Edits to a minibinder against the copper chaperone CopZ

The target was the bacterial copper chaperone CopZ, and the starting design was a 78-residue minibinder. All structures and outcomes here were computed, and none was tested by experiment.

Target sequence: MGERKMVTLNITGMTCVACSNRIEKVLNKMDGVEANVNLAMEKATVQYDPAKQSIVDIQAKIEHLGYGVATEKVTLDIESMTCAACAAGIEKGLARMEGGQRVN

Starting design: DMLVTARVAGRTVDLVAQEDLPYRDVVPTPKGTLEIVVWRRDGRDYLRLTRNGRTATFEISREFTEARANGFIVRRNN

Modelled complex:
Amino acid sequence: MGERKMVTLNITGMTCVACSNRIEKVLNKMDGVEANVNLAMEKATVQYDPAKQSIVDIQAKIEHLGYGVATEKVTLDIESMTCAACAAGIEKGLARMEGGQRVN
Amino acid sequence: DMLVTARVAGRTVDLVAQEDLPYRDVVPTPKGTLEIVVWRRDGRDYLRLTRNGRTATFEISREFTEARANGFIVRRNN
């Protein structure tokens, strides 16, 4: 199945085996989710079908149970340049680009 | 770790940039299949986009608002 994804989430507030078992049981009840929670590493390894669940849904479920997910988040809009005139008009924004190198 | 939510061609794709573990997904778009790869190296997060043989790599930083390269425009929405 080429559509399943796997992520590892850092969980805070998980202090005992009962905590980790609860999180694991709840996540595994979600449609299209298989989860293993490791108390000692404070991590959940989650495989999920993105057609049925999103990583945001999984994080929200963990937070609803009273635990934290220590993950920094960013939302990016990805667009294509549509014409040469548009590219020329936008070129001034290149000074704000960091860390990237243009190829070609 | 960084959770990257990429919005492209009316779709939303979630990727996770993890140290030494690149996360790859492919997204069909009207202009061709887009390959998206995110990773973390030395505490810095990177995004690589490939479509139609063109590749652009961007660093995702706190100060990042918008970057353009090789036919791609990437805007930070938060």

The binder's first and last strands made backbone hydrogen bonds along target Glu72 to Met81. Binder Val4, Val8, Leu49 and Ile60 covered target Val74, Leu76 and Ile78, while binder Arg40, Arg7 and Arg75 formed salt bridges with target Glu72, Asp77 and Glu79, respectively. Nearby, binder Val16, Gln18 and Tyr23 met target Lys5, Val7 and Thr8. Each variant was compared with the reference, the best design up to that point.

The first variant was Ala6Lys. Ala6, in the first strand, grazed target Leu76 and Ile78. With this edit, binding was predicted to be poorer. The binder could not be placed reliably, perhaps because a long, charged side chain fitted badly beside those hydrophobic residues.

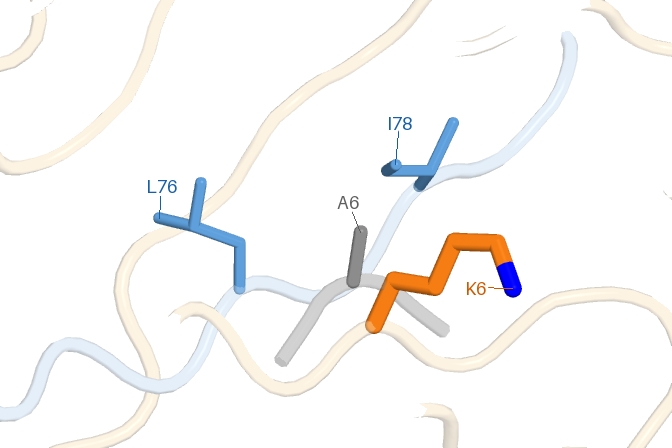
Ala6Lys near target Leu76 and Ile78, with the old side chain gray, the new one orange and target residues blue. In every panel, a dashed line is a polar contact in that particular model; the discussion ignores those that don't recur across predictions.

Val16Trp/Gly71Asn changed a second-strand valine that touched target Val7 and a loop glycine that bonded to the backbone of target Met81. Predicted binding rose sharply, and this variant became the reference. Trp16 reached target Val7, Leu9, Ile55, Gln59 and Thr71 and hydrogen-bonded to the Thr8 backbone, while Asn71 kept the glycine's bond. The large ring probably filled space that valine left empty, although the edits were not tested separately.

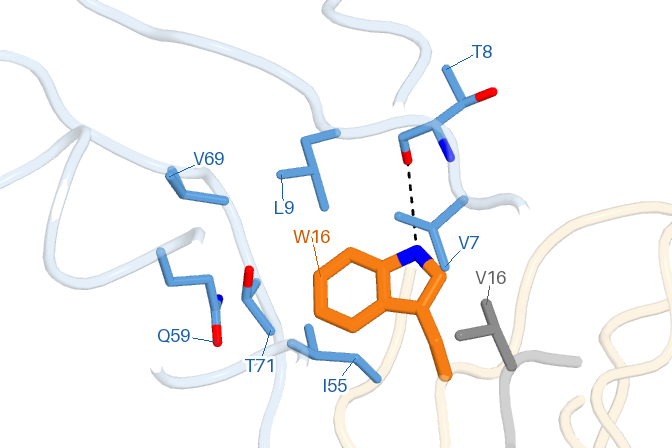
Val16Trp among target Val7, Thr8, Leu9, Ile55, Gln59 and Thr71.

In Gln18Leu/Ile73Arg, the loop glutamine had bonded to the backbone of target Met6 and Thr8, and the last-strand isoleucine had lain against target Glu79 and Met81. Swapped into the reference, the pair severely impaired predicted binding. No dependable pose emerged. Leucine cannot make side-chain hydrogen bonds, and arginine put a charge beside a methionine, so either could have been responsible.

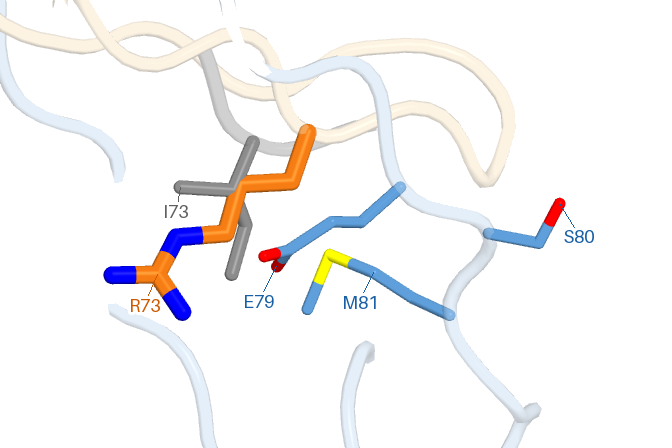
Ile73Arg beside target Glu79, Ser80 and Met81.

Asp45His/Gly53Trp replaced a fifth-strand aspartate close to the like charge of target Glu72 and a loop glycine with no lasting target contact. Predicted affinity was greatly diminished. The binder's position became uncertain, so any benefit from removing the repulsion went unseen. Tryptophan may have strained a loop that needed glycine's flexibility.

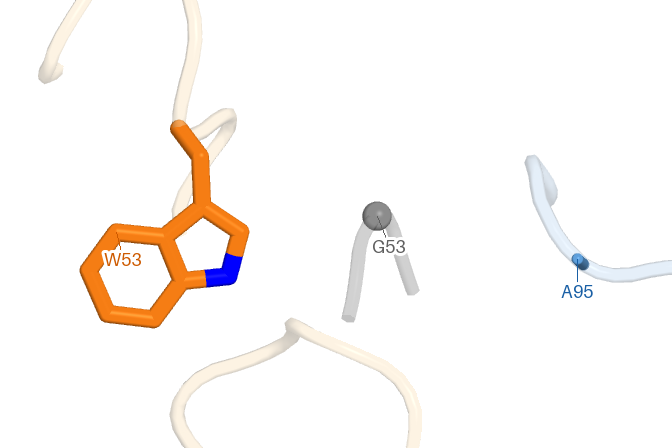
Gly53Trp near target Ala95, with the variant superimposed on the earlier design's pose.

Leu3Ile/Trp16Val was examined next. Leu3 touched target Lys73 and bonded to the backbone of Glu72 and Val74, while Trp16 covered the patch around target Val7 and Ile55. Modelled binding was heavily reduced. Ile3 kept leucine's contacts and added target Ile55 and Thr71, but Val16 held only Ile55, and binder Gln18 and Leu21 lost target Met6. Removing the ring was the likelier cause.

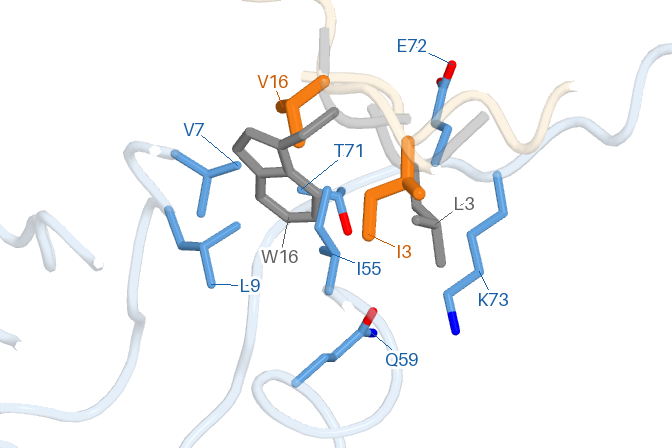
Leu3Ile/Trp16Val with target Val7, Leu9, Ile55, Gln59, Thr71, Glu72 and Lys73.

Tyr23Phe/Thr57Asp altered a third-strand tyrosine that lay against target Lys5 and Val7 and bonded to Tyr48, along with a sixth-strand threonine that brushed target Gly99 and Gly100. Binding after these edits was predicted to be about the same, and the reference stayed. Phe23 lost the hydrogen bond but kept the packing and added target Ile55, while Asp57 made no persistent contact. The tyrosine hydroxyl appeared dispensable in this combination.

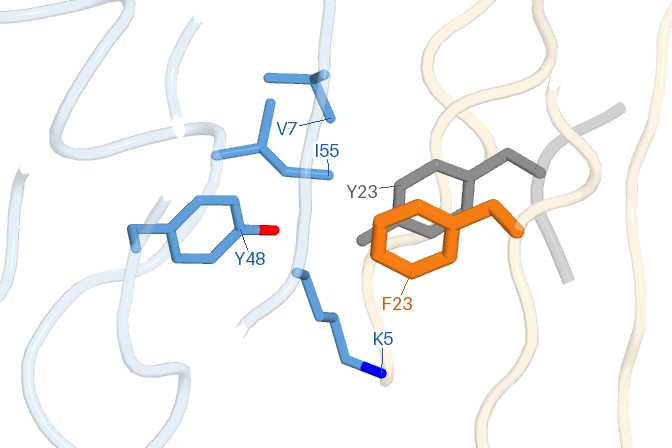
Tyr23Phe beside target Lys5, Val7, Tyr48 and Ile55.

In Arg54Met/Arg75Lys, sixth-strand Arg54 had no regular target partner, whereas Arg75 bonded to the backbone of target Asp77 and formed a salt bridge with Glu79. With both edits made, binding was expected to be much poorer. The complex had no trustworthy pose. Lysine kept the charge but lacked arginine's broad hydrogen-bonding group, which may have mattered, though Met54 could also have disturbed the binder.

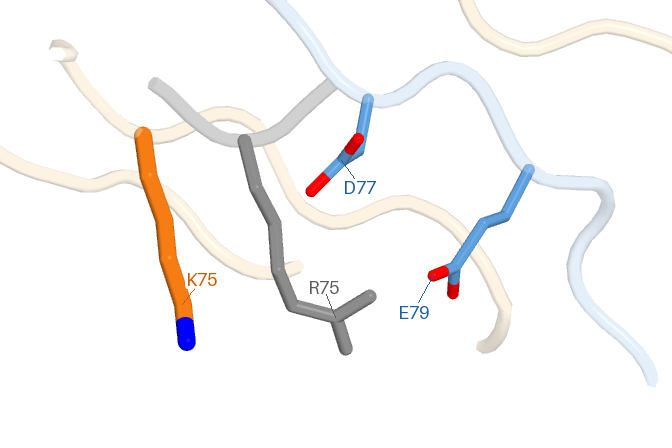
Arg75Lys near target Asp77 and Glu79, with the variant superimposed on the earlier design's pose.

Ala6Ile returned to the alanine that skimmed target Leu76 and Ile78. Predicted binding fell far below the reference. Again the binder could not be placed with confidence. Since a hydrophobic residue had now fared badly as well as a charged one, size seemed a better explanation than charge alone.

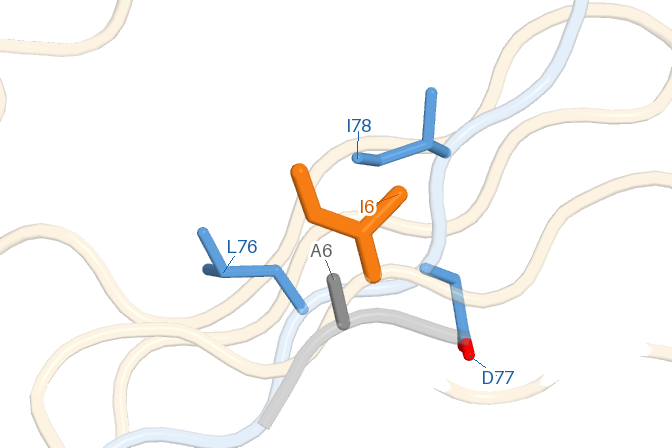
Ala6Ile near target Leu76, Asp77 and Ile78, with the variant superimposed on the earlier design's pose.

Asp20Glu lengthened a loop residue that had no consistent contact with the target. The change boosted predicted binding and was carried forward. The pose shifted, and Glu20 rested against target Thr8. The extra methylene probably let it reach a surface that aspartate could not, though the shift may also have contributed.

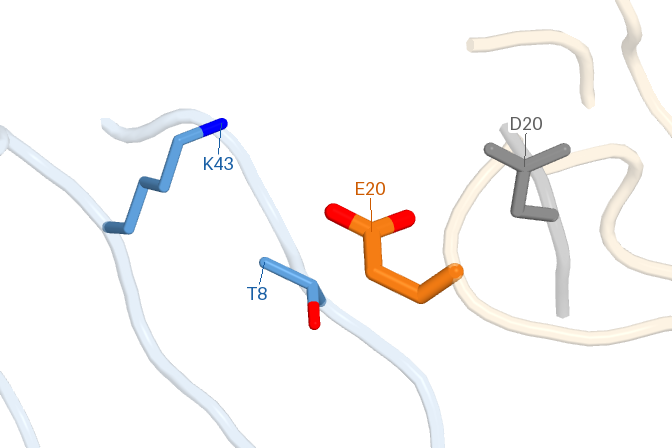
Asp20Glu near target Thr8 and Lys43, with the earlier binder superimposed on the variant's pose.

Ile60Val shortened a sixth-strand residue that sat against target Val74 and Leu76. Predicted affinity was roughly retained, and the reference was unchanged. Val60 kept Leu76 and lost Val74, while binder Trp16 picked up target Gln59. Other binder residues also covered Val74, which may explain the tolerance.

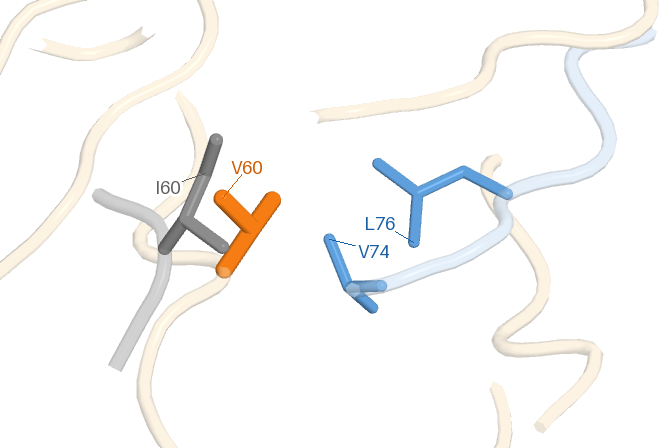
Ile60Val beside target Val74 and Leu76.

Asp1Pro/Phe64Met changed the first residue, which bonded to the backbone of target Glu72, and a loop phenylalanine that touched target Leu76. Modelled binding was enhanced, making this the new reference. Pro1 kept the backbone bond, Met64 only grazed Leu76, and binder Met2 and Trp16 gained target Lys73 and Gln59, respectively. Removing an acid near Glu72 or stiffening the terminus might have helped, but neither edit was isolated.

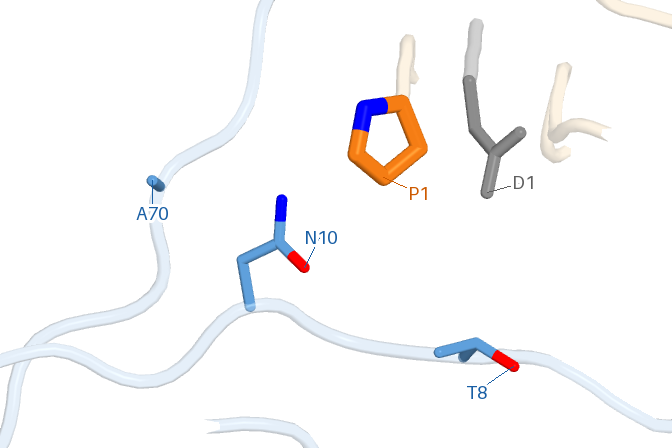
Asp1Pro near target Thr8, Asn10 and Ala70.

In Val8Ile/Arg62Pro, the first-strand valine had touched target Ile78, and the loop arginine had stayed clear of the target. Binding afterward was predicted to be much weaker. Ile8 still met Ile78 and Pro62 had no steady partner, but binder Trp16 lost its bond to target Thr8. The contacts at the edited sites did not explain so large a drop.

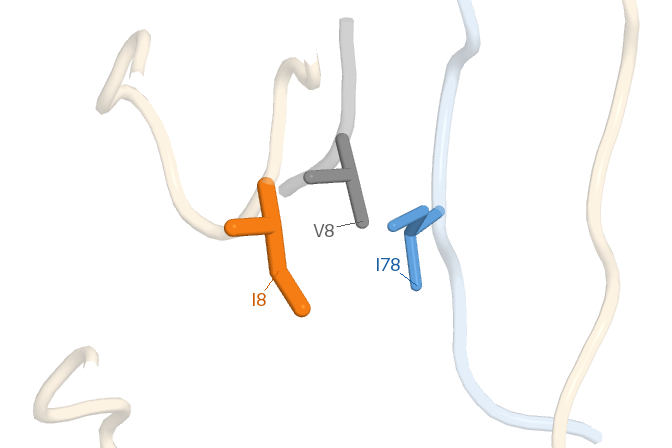
Val8Ile beside target Ile78.

Trp16Val/Asn71Gly restored two starting residues, replacing the ring that spanned target Val7, Leu9, Ile55, Gln59 and Thr71 and the asparagine bonded to the backbone of target Met81. With this pair, binding was expected to be far poorer. Gly71 kept its bond, but Val16 touched only Val7 and Ile55 and lacked the bond to target Thr8. A new salt bridge from binder Glu20 to target Lys43 did not compensate. Both variants that removed Trp16 had dropped steeply, which pointed to the ring as the important feature.

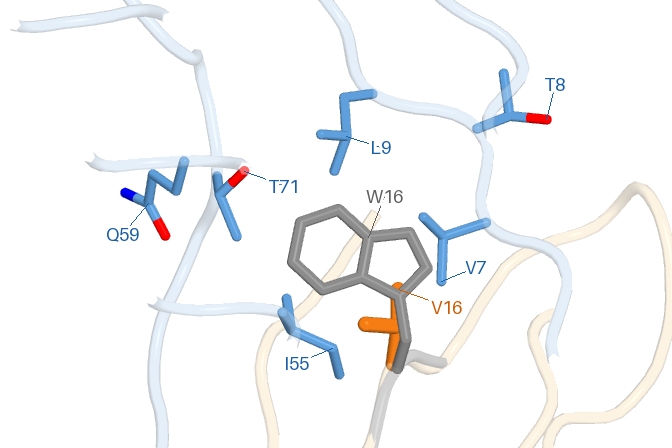
Trp16Val among target Val7, Thr8, Leu9, Ile55, Gln59 and Thr71.

Ala6Ile was tried on the updated reference, where Ala6 still made only glancing contact with target Leu76 and Ile78. Predicted binding went sharply down. This time there was a pose, with Ile6 pressed against both residues. However, binder Pro1 lost its bond to target Glu72, Trp16 its bond to Thr8, and Tyr23 its contact with Val7. The added bulk seemed to pry other parts of the interface loose.

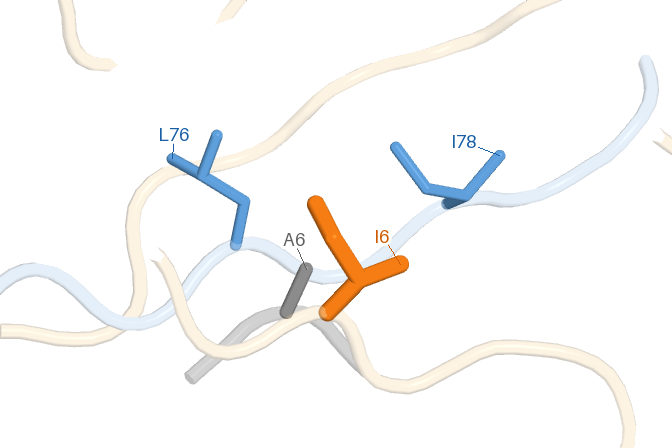
Ala6Ile beside target Leu76 and Ile78.

Thr55Phe replaced a sixth-strand threonine that had no stable contact with the target. The swap badly impaired modelled binding. Phe55 lay against target Arg102, outside the main site, and this added contact did not account for the loss.

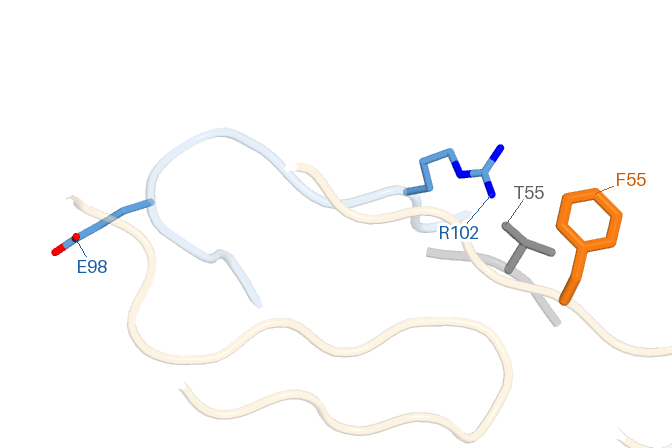
Thr55Phe near target Glu98 and Arg102.

Leu15Asn changed a second-strand leucine that lightly touched target Ile55. Predicted affinity was far lower than for the reference. No reliable pose was found. Asparagine is polar and favors strands less than leucine does, so it may have unsettled the strand carrying binder Trp16.

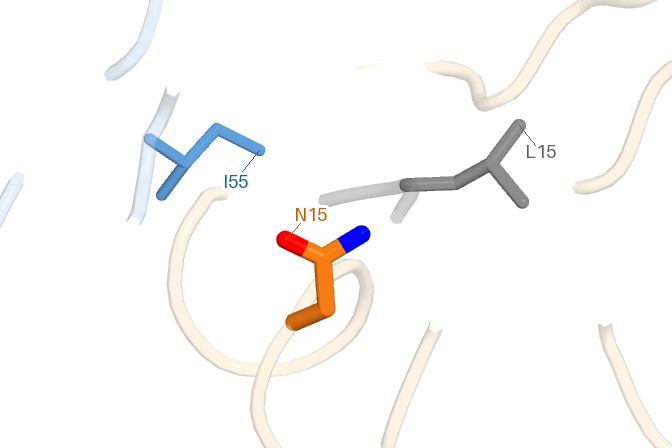
Leu15Asn near target Ile55, with the variant superimposed on the earlier design's pose.

Ala6Leu/Arg62Tyr again altered the alanine bordering target Leu76 and Ile78, together with the loop arginine that had no target partner. Computed binding was greatly diminished. Leu6 met both hydrophobic residues, Tyr62 made no lasting contact, and binder Met2 lost target Lys73. The result fitted crowding at position 6, although the loss of Arg62 could not be excluded as a cause.

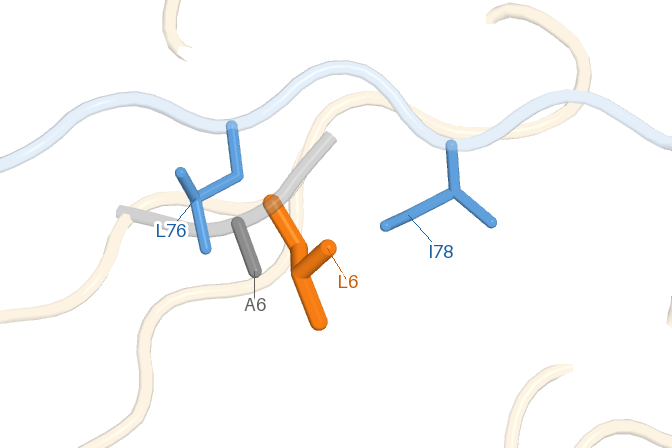
Ala6Leu beside target Leu76 and Ile78.

Asn77Gln extended a residue near the binder's end that touched target Thr75 and bonded to its backbone. Binding after the edit was predicted to be stronger, and it was kept. Gln77 preserved those contacts and also touched and hydrogen-bonded to target Asp77, probably because its amide reached farther. Elsewhere, binder Glu20 engaged target Thr8 and Lys43, and binder Ile73 gained target Ser80.

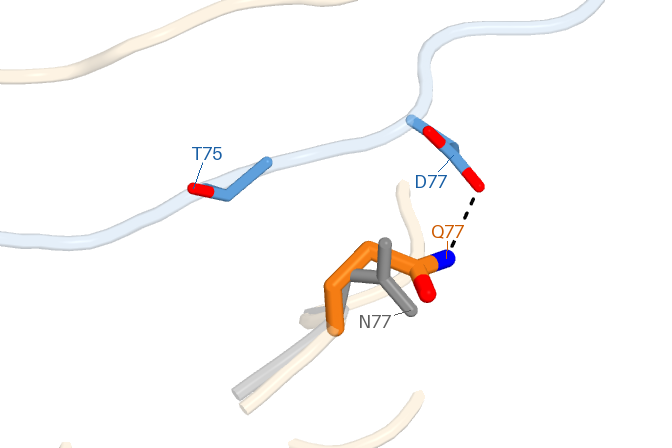
Asn77Gln beside target Thr75 and Asp77, with the earlier binder superimposed on the variant's pose.

The best design overall carried Asp1Pro/Val16Trp/Asp20Glu/Phe64Met/Gly71Asn/Asn77Gln. Its interface was modelled with confidence, and it was predicted to bind far better than the starting design.

Final design: PMLVTARVAGRTVDLWAQEELPYRDVVPTPKGTLEIVVWRRDGRDYLRLTRNGRTATFEISREMTEARANNFIVRRQN

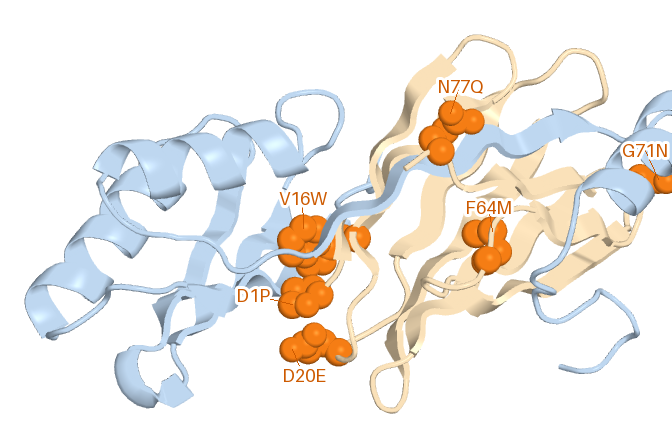
The final complex, with the target pale blue, the binder pale orange and side chains that differ from the start shown as orange spheres.

The predictions favored a binder that paired its strands with target Glu72 to Met81, covered Val74, Leu76 and Ile78 with hydrophobic side chains, and offered arginines to Glu72, Asp77 and Glu79. They also favored tryptophan at binder position 16, spanning target Val7, Leu9, Ile55, Gln59 and Thr71 while bonding to the Thr8 backbone. At the edges, longer polar side chains did better: glutamate at binder position 20 for target Thr8 and Lys43, and glutamine at binder position 77 for target Asp77. Binder position 60 accepted valine or isoleucine, and position 23 appeared to accept phenylalanine or tyrosine.

The predictions disfavored every larger residue tried in place of binder Ala6, even those that touched more of the target, as well as asparagine at binder position 15 and phenylalanine at 55. Binder Val8, Gln18, Gly53, Arg62, Ile73 and Arg75 were changed only in pairs that fared badly, so keeping them was the cautious choice, though their individual roles remained unresolved.